Biochemist: The target is the NEAT domain of iron-regulated surface determinant protein H from Staphylococcus aureus: TADNWRPIDFQMKNDKGERQFYHYASTVEPATVIFTKTGPIIELGLKTASTWKKFEVYEGDKKLPVELVSYDSDKDYAYIRFPVSNGTREVKIVSSIEYGENIHEDYDYTLMVFAQPITNNPDDYVD

The starting antibody Fv, numbered sequentially along its heavy (H:) and light (L:) chains, is: VH: QVQLQESGPGLVKPSETLSLTCTVSGFDNVLDLYHWVRQAPGKGLEWLGVIGSSGRTEYNTPFTSRLTISVDTSKNQFSLKLSSVTAADTAVYYCARGFLFVFDHWGQGTLVTVSS VL: EIVLTQSPDFQSVTPKEKVTITCRASQSVGNKLHWYQQKPDQSPKLLIKHATTRESGIPSRFSGSGSGTDFTLTINSLEAEDAATYYCQQAFSLPLTFGQGTKLEIK

Predicted complex (target, then binder):
Amino acid sequence: TADNWRPIDFQMKNDKGERQFYHYASTVEPATVIFTKTGPIIELGLKTASTWKKFEVYEGDKKLPVELVSYDSDKDYAYIRFPVSNGTREVKIVSSIEYGENIHEDYDYTLMVFAQPITNNPDDYVD
Amino acid sequence: QVQLQESGPGLVKPSETLSLTCTVSGFDNVLDLYHWVRQAPGKGLEWLGVIGSSGRTEYNTPFTSRLTISVDTSKNQFSLKLSSVTAADTAVYYCARGFLFVFDHWGQGTLVTVSS
Amino acid sequence: EIVLTQSPDFQSVTPKEKVTITCRASQSVGNKLHWYQQKPDQSPKLLIKHATTRESGIPSRFSGSGSGTDFTLTINSLEAEDAATYYCQQAFSLPLTFGQGTKLEIK
Repeated sequence: TADNWRPIDFQMKNDKGERQFYHYASTVEPATVIFTKTGPIIELGLKTASTWKKFEVYEGDKKLPVELVSYDSDKDYAYIRFPVSNGTREVKIVSSIEYGENIHEDYDYTLMVFAQPITNNPDDYVD
Repeated sequence: QVQLQESGPGLVKPSETLSLTCTVSGFDNVLDLYHWVRQAPGKGLEWLGVIGSSGRTEYNTPFTSRLTISVDTSKNQFSLKLSSVTAADTAVYYCARGFLFVFDHWGQGTLVTVSS
Repeated sequence: EIVLTQSPDFQSVTPKEKVTITCRASQSVGNKLHWYQQKPDQSPKLLIKHATTRESGIPSRFSGSGSGTDFTLTINSLEAEDAATYYCQQAFSLPLTFGQGTKLEIK
């Protein structure tokens, strides 16, 4: 079988040092790294997808292209993809959610810190 | 403020290709997708297909052999081509933005008539 | 494919009366059911999302209820400007589908 992906564990750390993304919204764990001709791609699930209003991903100062690839209506999970550079250990997330009548940007940023550097070779990952 | 505007010829001959373009104000929210929906005169709404900013598409089953949706993010446009048209393809064609498939913004619509 | 069946197809109504339109789905769609208003010669306009949530700018006389397979759009005190065709739409699975429409006219 083609073995073009691996699960990848991560931690979220925000600008205040907390491990929570928001009180009202979170992500699916683990994420998936997908190995392609042009480099590794991270697939991440967003829980309570209908509450998200902004979701931007940065590698350093570079805004990464983010694509919605599927939506699980029953769970309200949206799956997104974004490419990363070989060797990337973390990305910065700038996001907001709508909860009740308010838009919330409780943190200036959140870091998504991968359990290992992201490479484009499945042999670098634990089965 | 999101704006969508359809453009293209209003008259197409049978067996030819119907071609429309939707100009959008931008492709800047990851959870928004871009759709074509049509409405034959006096009839209801029919979803044709969807494209994301990356070019990934899904088409309604009856149209998979004839429909192509494409995107040009540098021009803030996405497009529809429907080949081998017949009178049954006469309709008002709408472009729309769907946040998680909720159609919150629609173009004005453009009537395309298929006639000799 | 999920079929949405609206009732009634047509209704002639008097201003200030309460109007109820139903939408039944052929299988559960959870709360992924949305309502649109289309006035003659205009584009559809989103009224209610996720079965019950009124879109910003929509008058409070419009309300939605239901979940799963049975949904209702209610106009509590009809105004003349509400003469339009109303559509339900499911967003639970592809292909996306609409109900056949309910046309409201003013007596």

Structural biologist: All structures and binding outcomes here are computed predictions, not measurements.

Biochemist: Is the first trial, H:Phe99Asn, better, worse or a tie?

Structural biologist: Predicted better, so it becomes the current lead. In CDR-H3, phenylalanine rests against the target's Ser50 (target residues carry no prefix). Asparagine instead hydrogen-bonds to the Trp52 backbone, suggesting that this spot suits a small polar group.

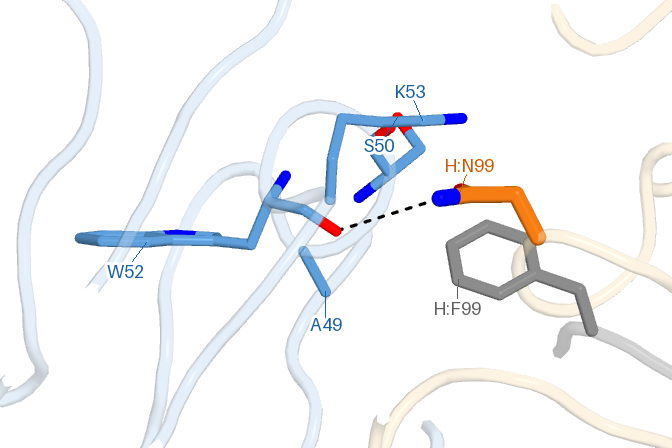
H:Phe99Asn, with the old side chain gray, the new one orange, and target Ala49, Ser50, Trp52 and Lys53 blue. The close-ups each come from a single predicted structure, whose polar contacts are dashed; a bond that most other predictions lack is treated as absent in the text.

Biochemist: Would you expect H:Leu31Phe/H:Phe101Tyr/H:Asp104Glu to destabilise the complex?

Structural biologist: No, it is predicted to be far more stable, and all three mutations carry forward. In CDR-H1, H:Leu31 touches Trp52 and Leu68; phenylalanine also reaches Leu46, Phe55 and Ile80, apparently filling a hydrophobic pocket. In CDR-H3, H:Tyr101 still meets Tyr71 and Ser73, and H:Glu104 keeps the Lys53 salt bridge. L:Lys32 gains bonds to Tyr71 and Asp76. No mutation can be credited alone.

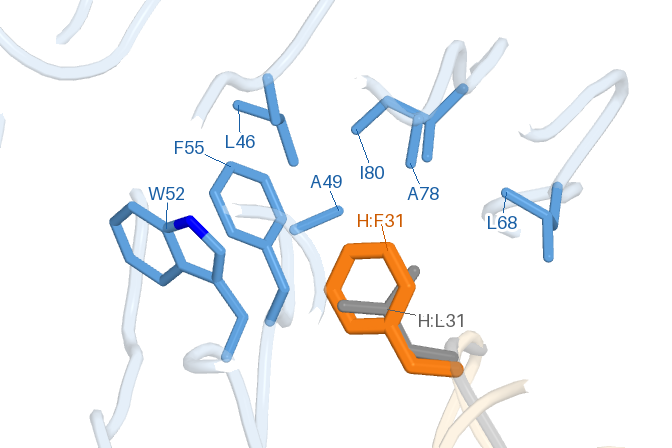
H:Leu31Phe with target Leu46, Ala49, Trp52, Phe55, Leu68, Ala78 and Ile80.

Biochemist: Is L:Ala91Leu a gain or a loss for binding?

Structural biologist: A predicted wash, so the lead stands. This CDR-L3 position goes from grazing Ser73 to hydrogen-bonding it through its own backbone. L:Lys32 loses its bonds to Tyr71 and Asp76, perhaps offset by new CDR-L2 backbone bonds to Glu101 and Asn102.

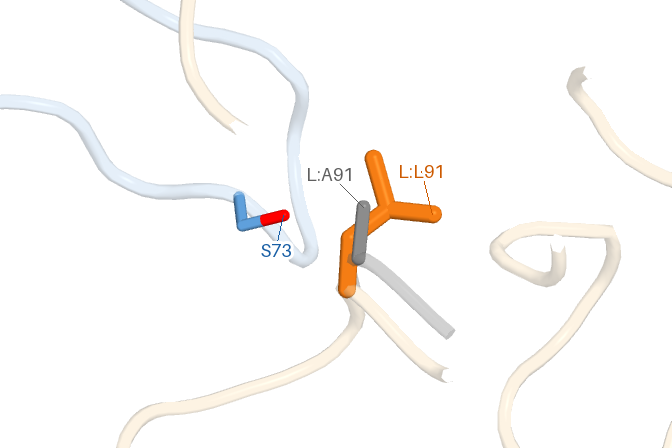
L:Ala91Leu with target Ser73.

Biochemist: Is L:Lys32His predicted to improve on the current lead?

Structural biologist: No, it is a step backward. This CDR-L1 lysine hydrogen-bonds to Tyr71 and the Ser73 backbone and forms a salt bridge with Asp76. Histidine, shorter and mostly neutral, only brushes Tyr71 and Ser73, which probably explains the loss.

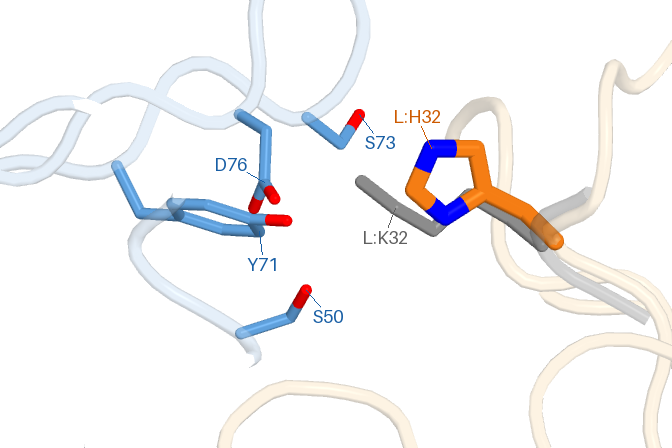
L:Lys32His with target Ser50, Tyr71, Ser73 and Asp76.

Biochemist: Is H:Asn29Glu predicted to bind more strongly?

Structural biologist: Yes, slightly, and it becomes the current lead. The CDR-H1 asparagine hydrogen-bonds to the Lys53 backbone, whereas glutamate hardly reaches that residue. The contacts don't explain the gain.

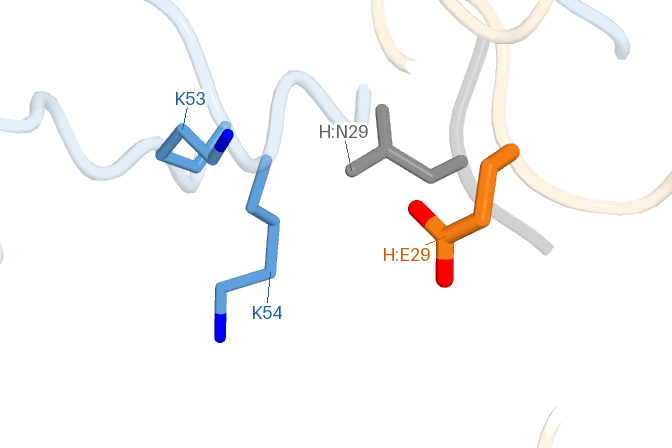
H:Asn29Glu with target Lys53 and Lys54.

Biochemist: How would you tag H:Leu100Met: better, worse or tie?

Structural biologist: Worse, by prediction. This CDR-H3 leucine nestles against Tyr71 and the helical Ala49 and Ser50. Methionine keeps Tyr71 but trades the helix for Leu68, and the salt bridge from L:Lys49 to Glu98 disappears. A branched side chain seems to fit better.

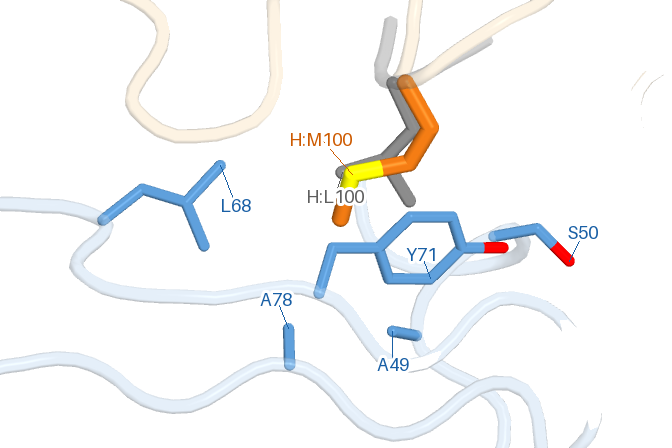
H:Leu100Met with target Ala49, Ser50, Leu68, Tyr71 and Ala78.

Biochemist: Would H:Glu29Trp destabilise the complex?

Structural biologist: No, predicted stability stays about the same, and glutamate remains. Tryptophan spreads across Trp52, Lys53, Lys54 and Phe55, but H:Phe31 loses Leu46 and Phe55, and H:Asn99 shifts its bond from Trp52 to Ser50. The added surface may come at the pocket's expense.

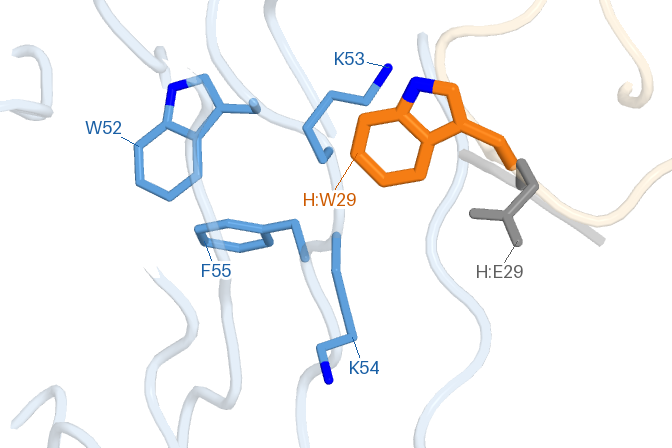
H:Glu29Trp with target Trp52, Lys53, Lys54 and Phe55.

Biochemist: On the lead that now carries H:Glu29, is L:Ala91Leu a gain or a loss?

Structural biologist: A predicted loss. The backbone bond to Ser73 forms again, but H:Val30 leaves Glu67 and Leu68, and L:Lys32 no longer lies against Asp76. The extra bulk may shift the Fv unfavorably in this background.

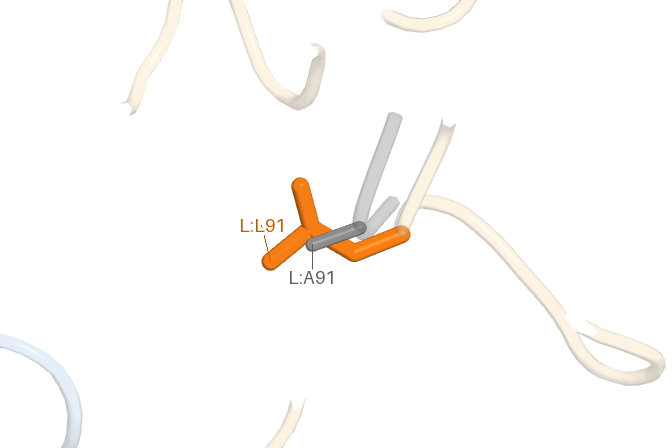
Close-up of L:Ala91Leu.

Biochemist: Does L:Lys32Tyr improve on the current lead?

Structural biologist: No, the predictions are roughly equal, so lysine stays. Tyrosine gives up the salt bridge and the Tyr71 bond but touches and hydrogen-bonds Asp76. A neutral donor that reaches this carboxylate apparently suffices.

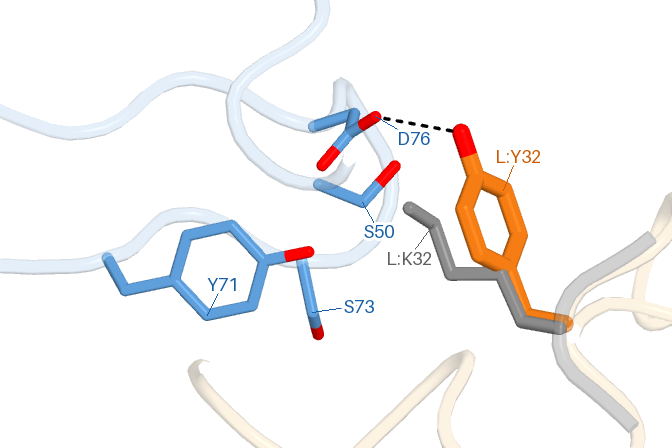
L:Lys32Tyr with target Ser50, Tyr71, Ser73 and Asp76.

Biochemist: Is L:Thr53Arg expected to bind more strongly?

Structural biologist: No, predicted binding is comparable, and threonine stays. In CDR-L2, threonine lies against the loop residues Gly100 and Glu101; arginine instead pairs with Glu98. Meanwhile, H:Glu104 ends up near the like-charged Glu98 and some heavy-chain packing is lost, possibly cancelling the benefit.

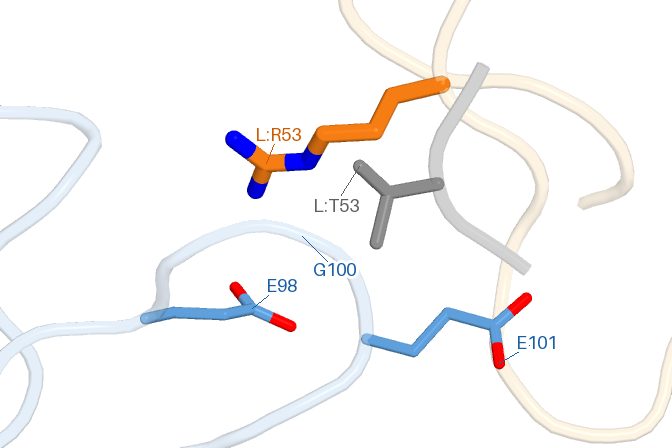
L:Thr53Arg with target Glu98, Gly100 and Glu101.

Biochemist: Better, worse or tie for L:Ser93Thr?

Structural biologist: A predicted tie, leaving the lead unchanged. Both CDR-L3 side chains merely skim Ser73, so the added methyl seems to have little to engage.

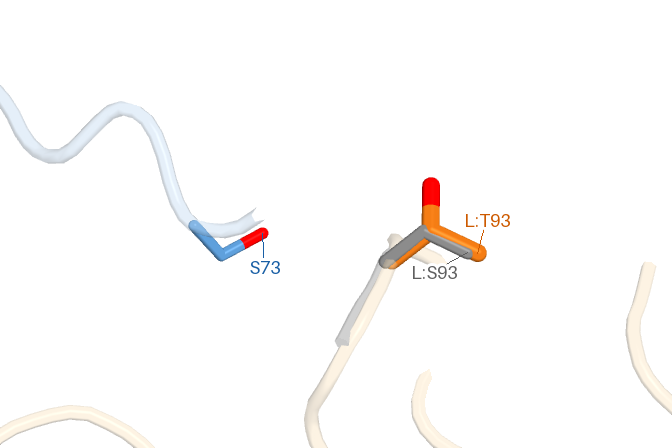
L:Ser93Thr with target Ser73.

Biochemist: Would you expect H:Tyr101Arg to destabilise the complex?

Structural biologist: No, modelled stability is much the same, and tyrosine stays. Arginine loses Ser73 but still leans on Tyr71, its long side chain perhaps standing in for the ring.

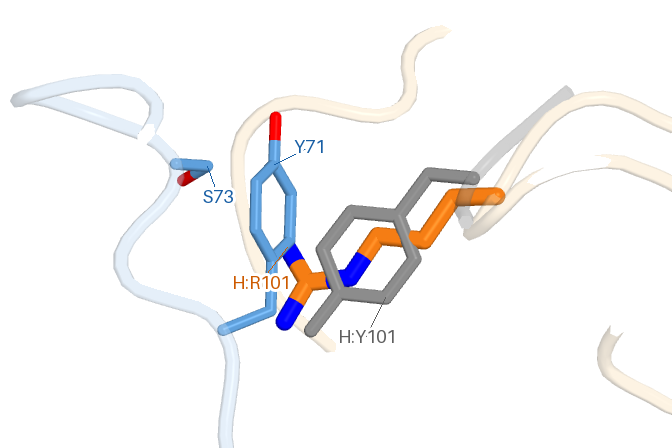
H:Tyr101Arg with target Tyr71 and Ser73.

Biochemist: Is the trial of H:Asn99Ile/H:Tyr101Leu/L:Lys32Phe a gain or a loss?

Structural biologist: A large predicted loss. Isoleucine touches Lys53 but cannot make asparagine's bond to Trp52. Leucine keeps Tyr71 without Ser73, and phenylalanine meets Asp76 with neither charge nor donor. The H:Glu104 salt bridge to Lys53 also goes. Removing polar partners is a plausible cause, though the mutations' effects can't be separated.

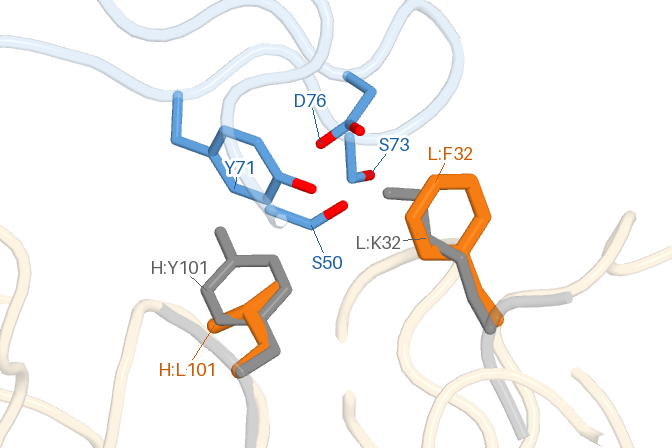
L:Lys32Phe and H:Tyr101Leu with target Ser50, Tyr71, Ser73 and Asp76.

Biochemist: Does H:Ser54His improve on the current lead?

Structural biologist: No, it is predicted to be about level, so serine stays. This CDR-H2 position still touches Glu67 but loses its hydrogen bond there. That bond may be dispensable because H:Arg56 also engages Glu67.

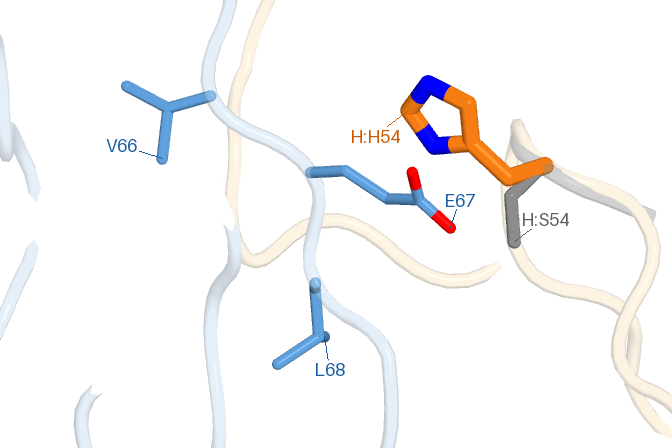
H:Ser54His with target Val66, Glu67 and Leu68.

Biochemist: Is H:Phe31Tyr/L:Thr53Leu/L:Arg54Asn predicted to bind more strongly?

Structural biologist: No, predicted binding is far weaker. In the lead, H:Phe31 fills the pocket, L:Thr53 touches Gly100 and Glu101, and L:Arg54 forms a salt bridge with Glu101. The variant cannot be placed reliably on the target, so its contacts are unknown. Burying a hydroxyl or losing the charge pair could hurt, but neither is tested alone.

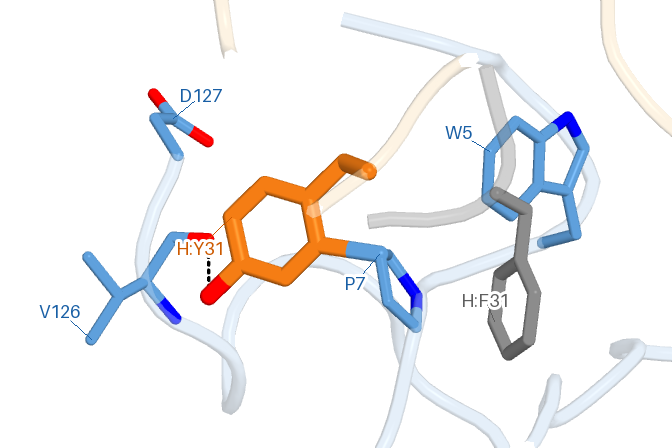
H:Phe31Tyr, with the old binder laid onto the new pose, and target Trp5, Pro7, Val126 and Asp127.

Biochemist: Is H:Gly52Thr better, worse or a tie?

Structural biologist: Slightly better in the prediction, making it the current lead. This CDR-H2 glycine has no consistent target contact, while threonine just grazes Leu68. So faint a contact explains little.

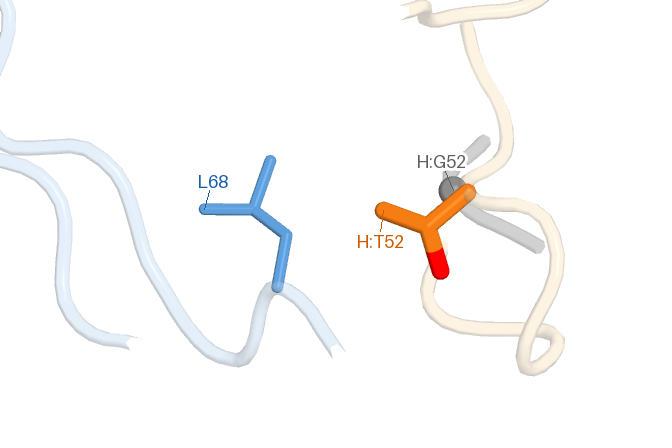
H:Gly52Thr with target Leu68.

Biochemist: Would H:Thr52Val destabilise the complex?

Structural biologist: Yes, that is the prediction, so threonine stays. Replacing its hydroxyl with a methyl brings closer packing against Leu68, but H:Val30 and H:Phe31 both lose that residue, and H:Phe31 also loses Ala78. Valine seems to compete with its neighbors.

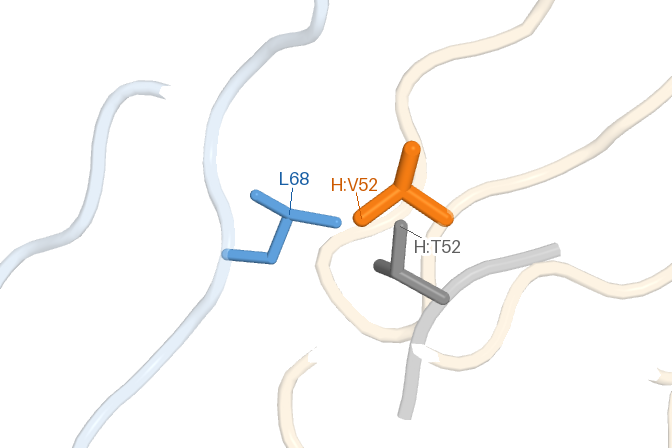
H:Thr52Val with target Leu68.

Biochemist: Is L:Lys32Arg a gain or a loss?

Structural biologist: Neither, by prediction, and lysine remains. Arginine preserves the Asp76 salt bridge and adds hydrogen bonds to the backbones of Ser73 and Asp74. As with tyrosine, keeping a polar link to Asp76 appears to be enough.

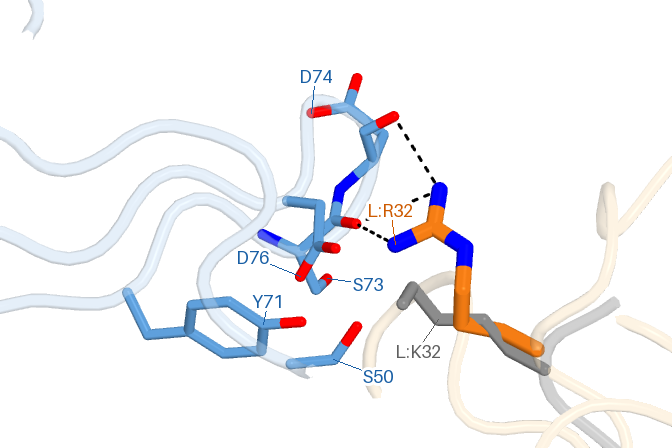
L:Lys32Arg with target Ser50, Tyr71, Ser73, Asp74 and Asp76.

Biochemist: Which design ranks best overall?

Structural biologist: The one carrying H:Asn29Glu/H:Leu31Phe/H:Gly52Thr/H:Phe99Asn/H:Phe101Tyr/H:Asp104Glu, predicted to be far better than the start, with a confidently modelled interface: VH: QVQLQESGPGLVKPSETLSLTCTVSGFDEVFDLYHWVRQAPGKGLEWLGVITSSGRTEYNTPFTSRLTISVDTSKNQFSLKLSSVTAADTAVYYCARGNLYVFEHWGQGTLVTVSS VL: EIVLTQSPDFQSVTPKEKVTITCRASQSVGNKLHWYQQKPDQSPKLLIKHATTRESGIPSRFSGSGSGTDFTLTINSLEAEDAATYYCQQAFSLPLTFGQGTKLEIK

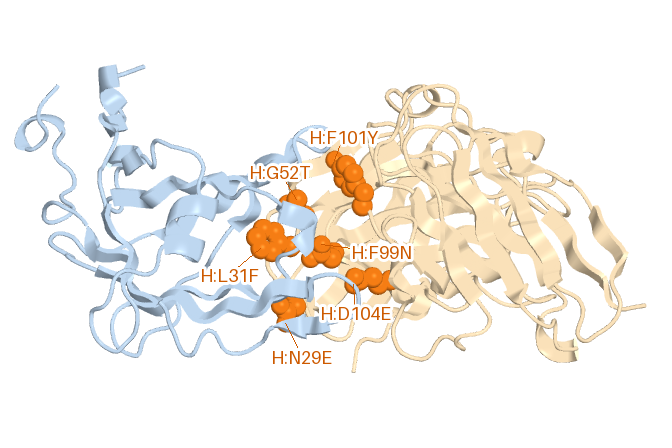
The final complex, with the target pale blue, the binder pale orange and side chains that differ from the start as orange spheres.

Biochemist: What does this target want from a binder?

Structural biologist: The predictions favor a hydrophobic center ringed by polar partners. H:Phe31 occupies the pocket formed by Leu46, Trp52, Phe55, Leu68, Ala78 and Ile80. Branched aliphatic residues flank it: H:Val30 on Val66, Glu67 and Leu68, and H:Leu100 on Ala49, Ser50 and Tyr71.

Around that center, they favor asparagine at H:99 for the Trp52 backbone, and a long hydrogen-bond donor at L:32 for Asp76, whether lysine, arginine or tyrosine. Tyrosine and arginine serve equally at H:101 against Tyr71. Modelled salt bridges join H:Arg56 to Glu67, H:Glu104 to Lys53, L:Lys49 to Glu98 and L:Arg54 to Glu101.

They disfavor histidine at L:32, methionine at H:100, valine at H:52, and making several polar contact residues hydrophobic at once. Leucine at L:91 is neutral at best, and added contacts tend to bring no predicted benefit when they displace the central packing.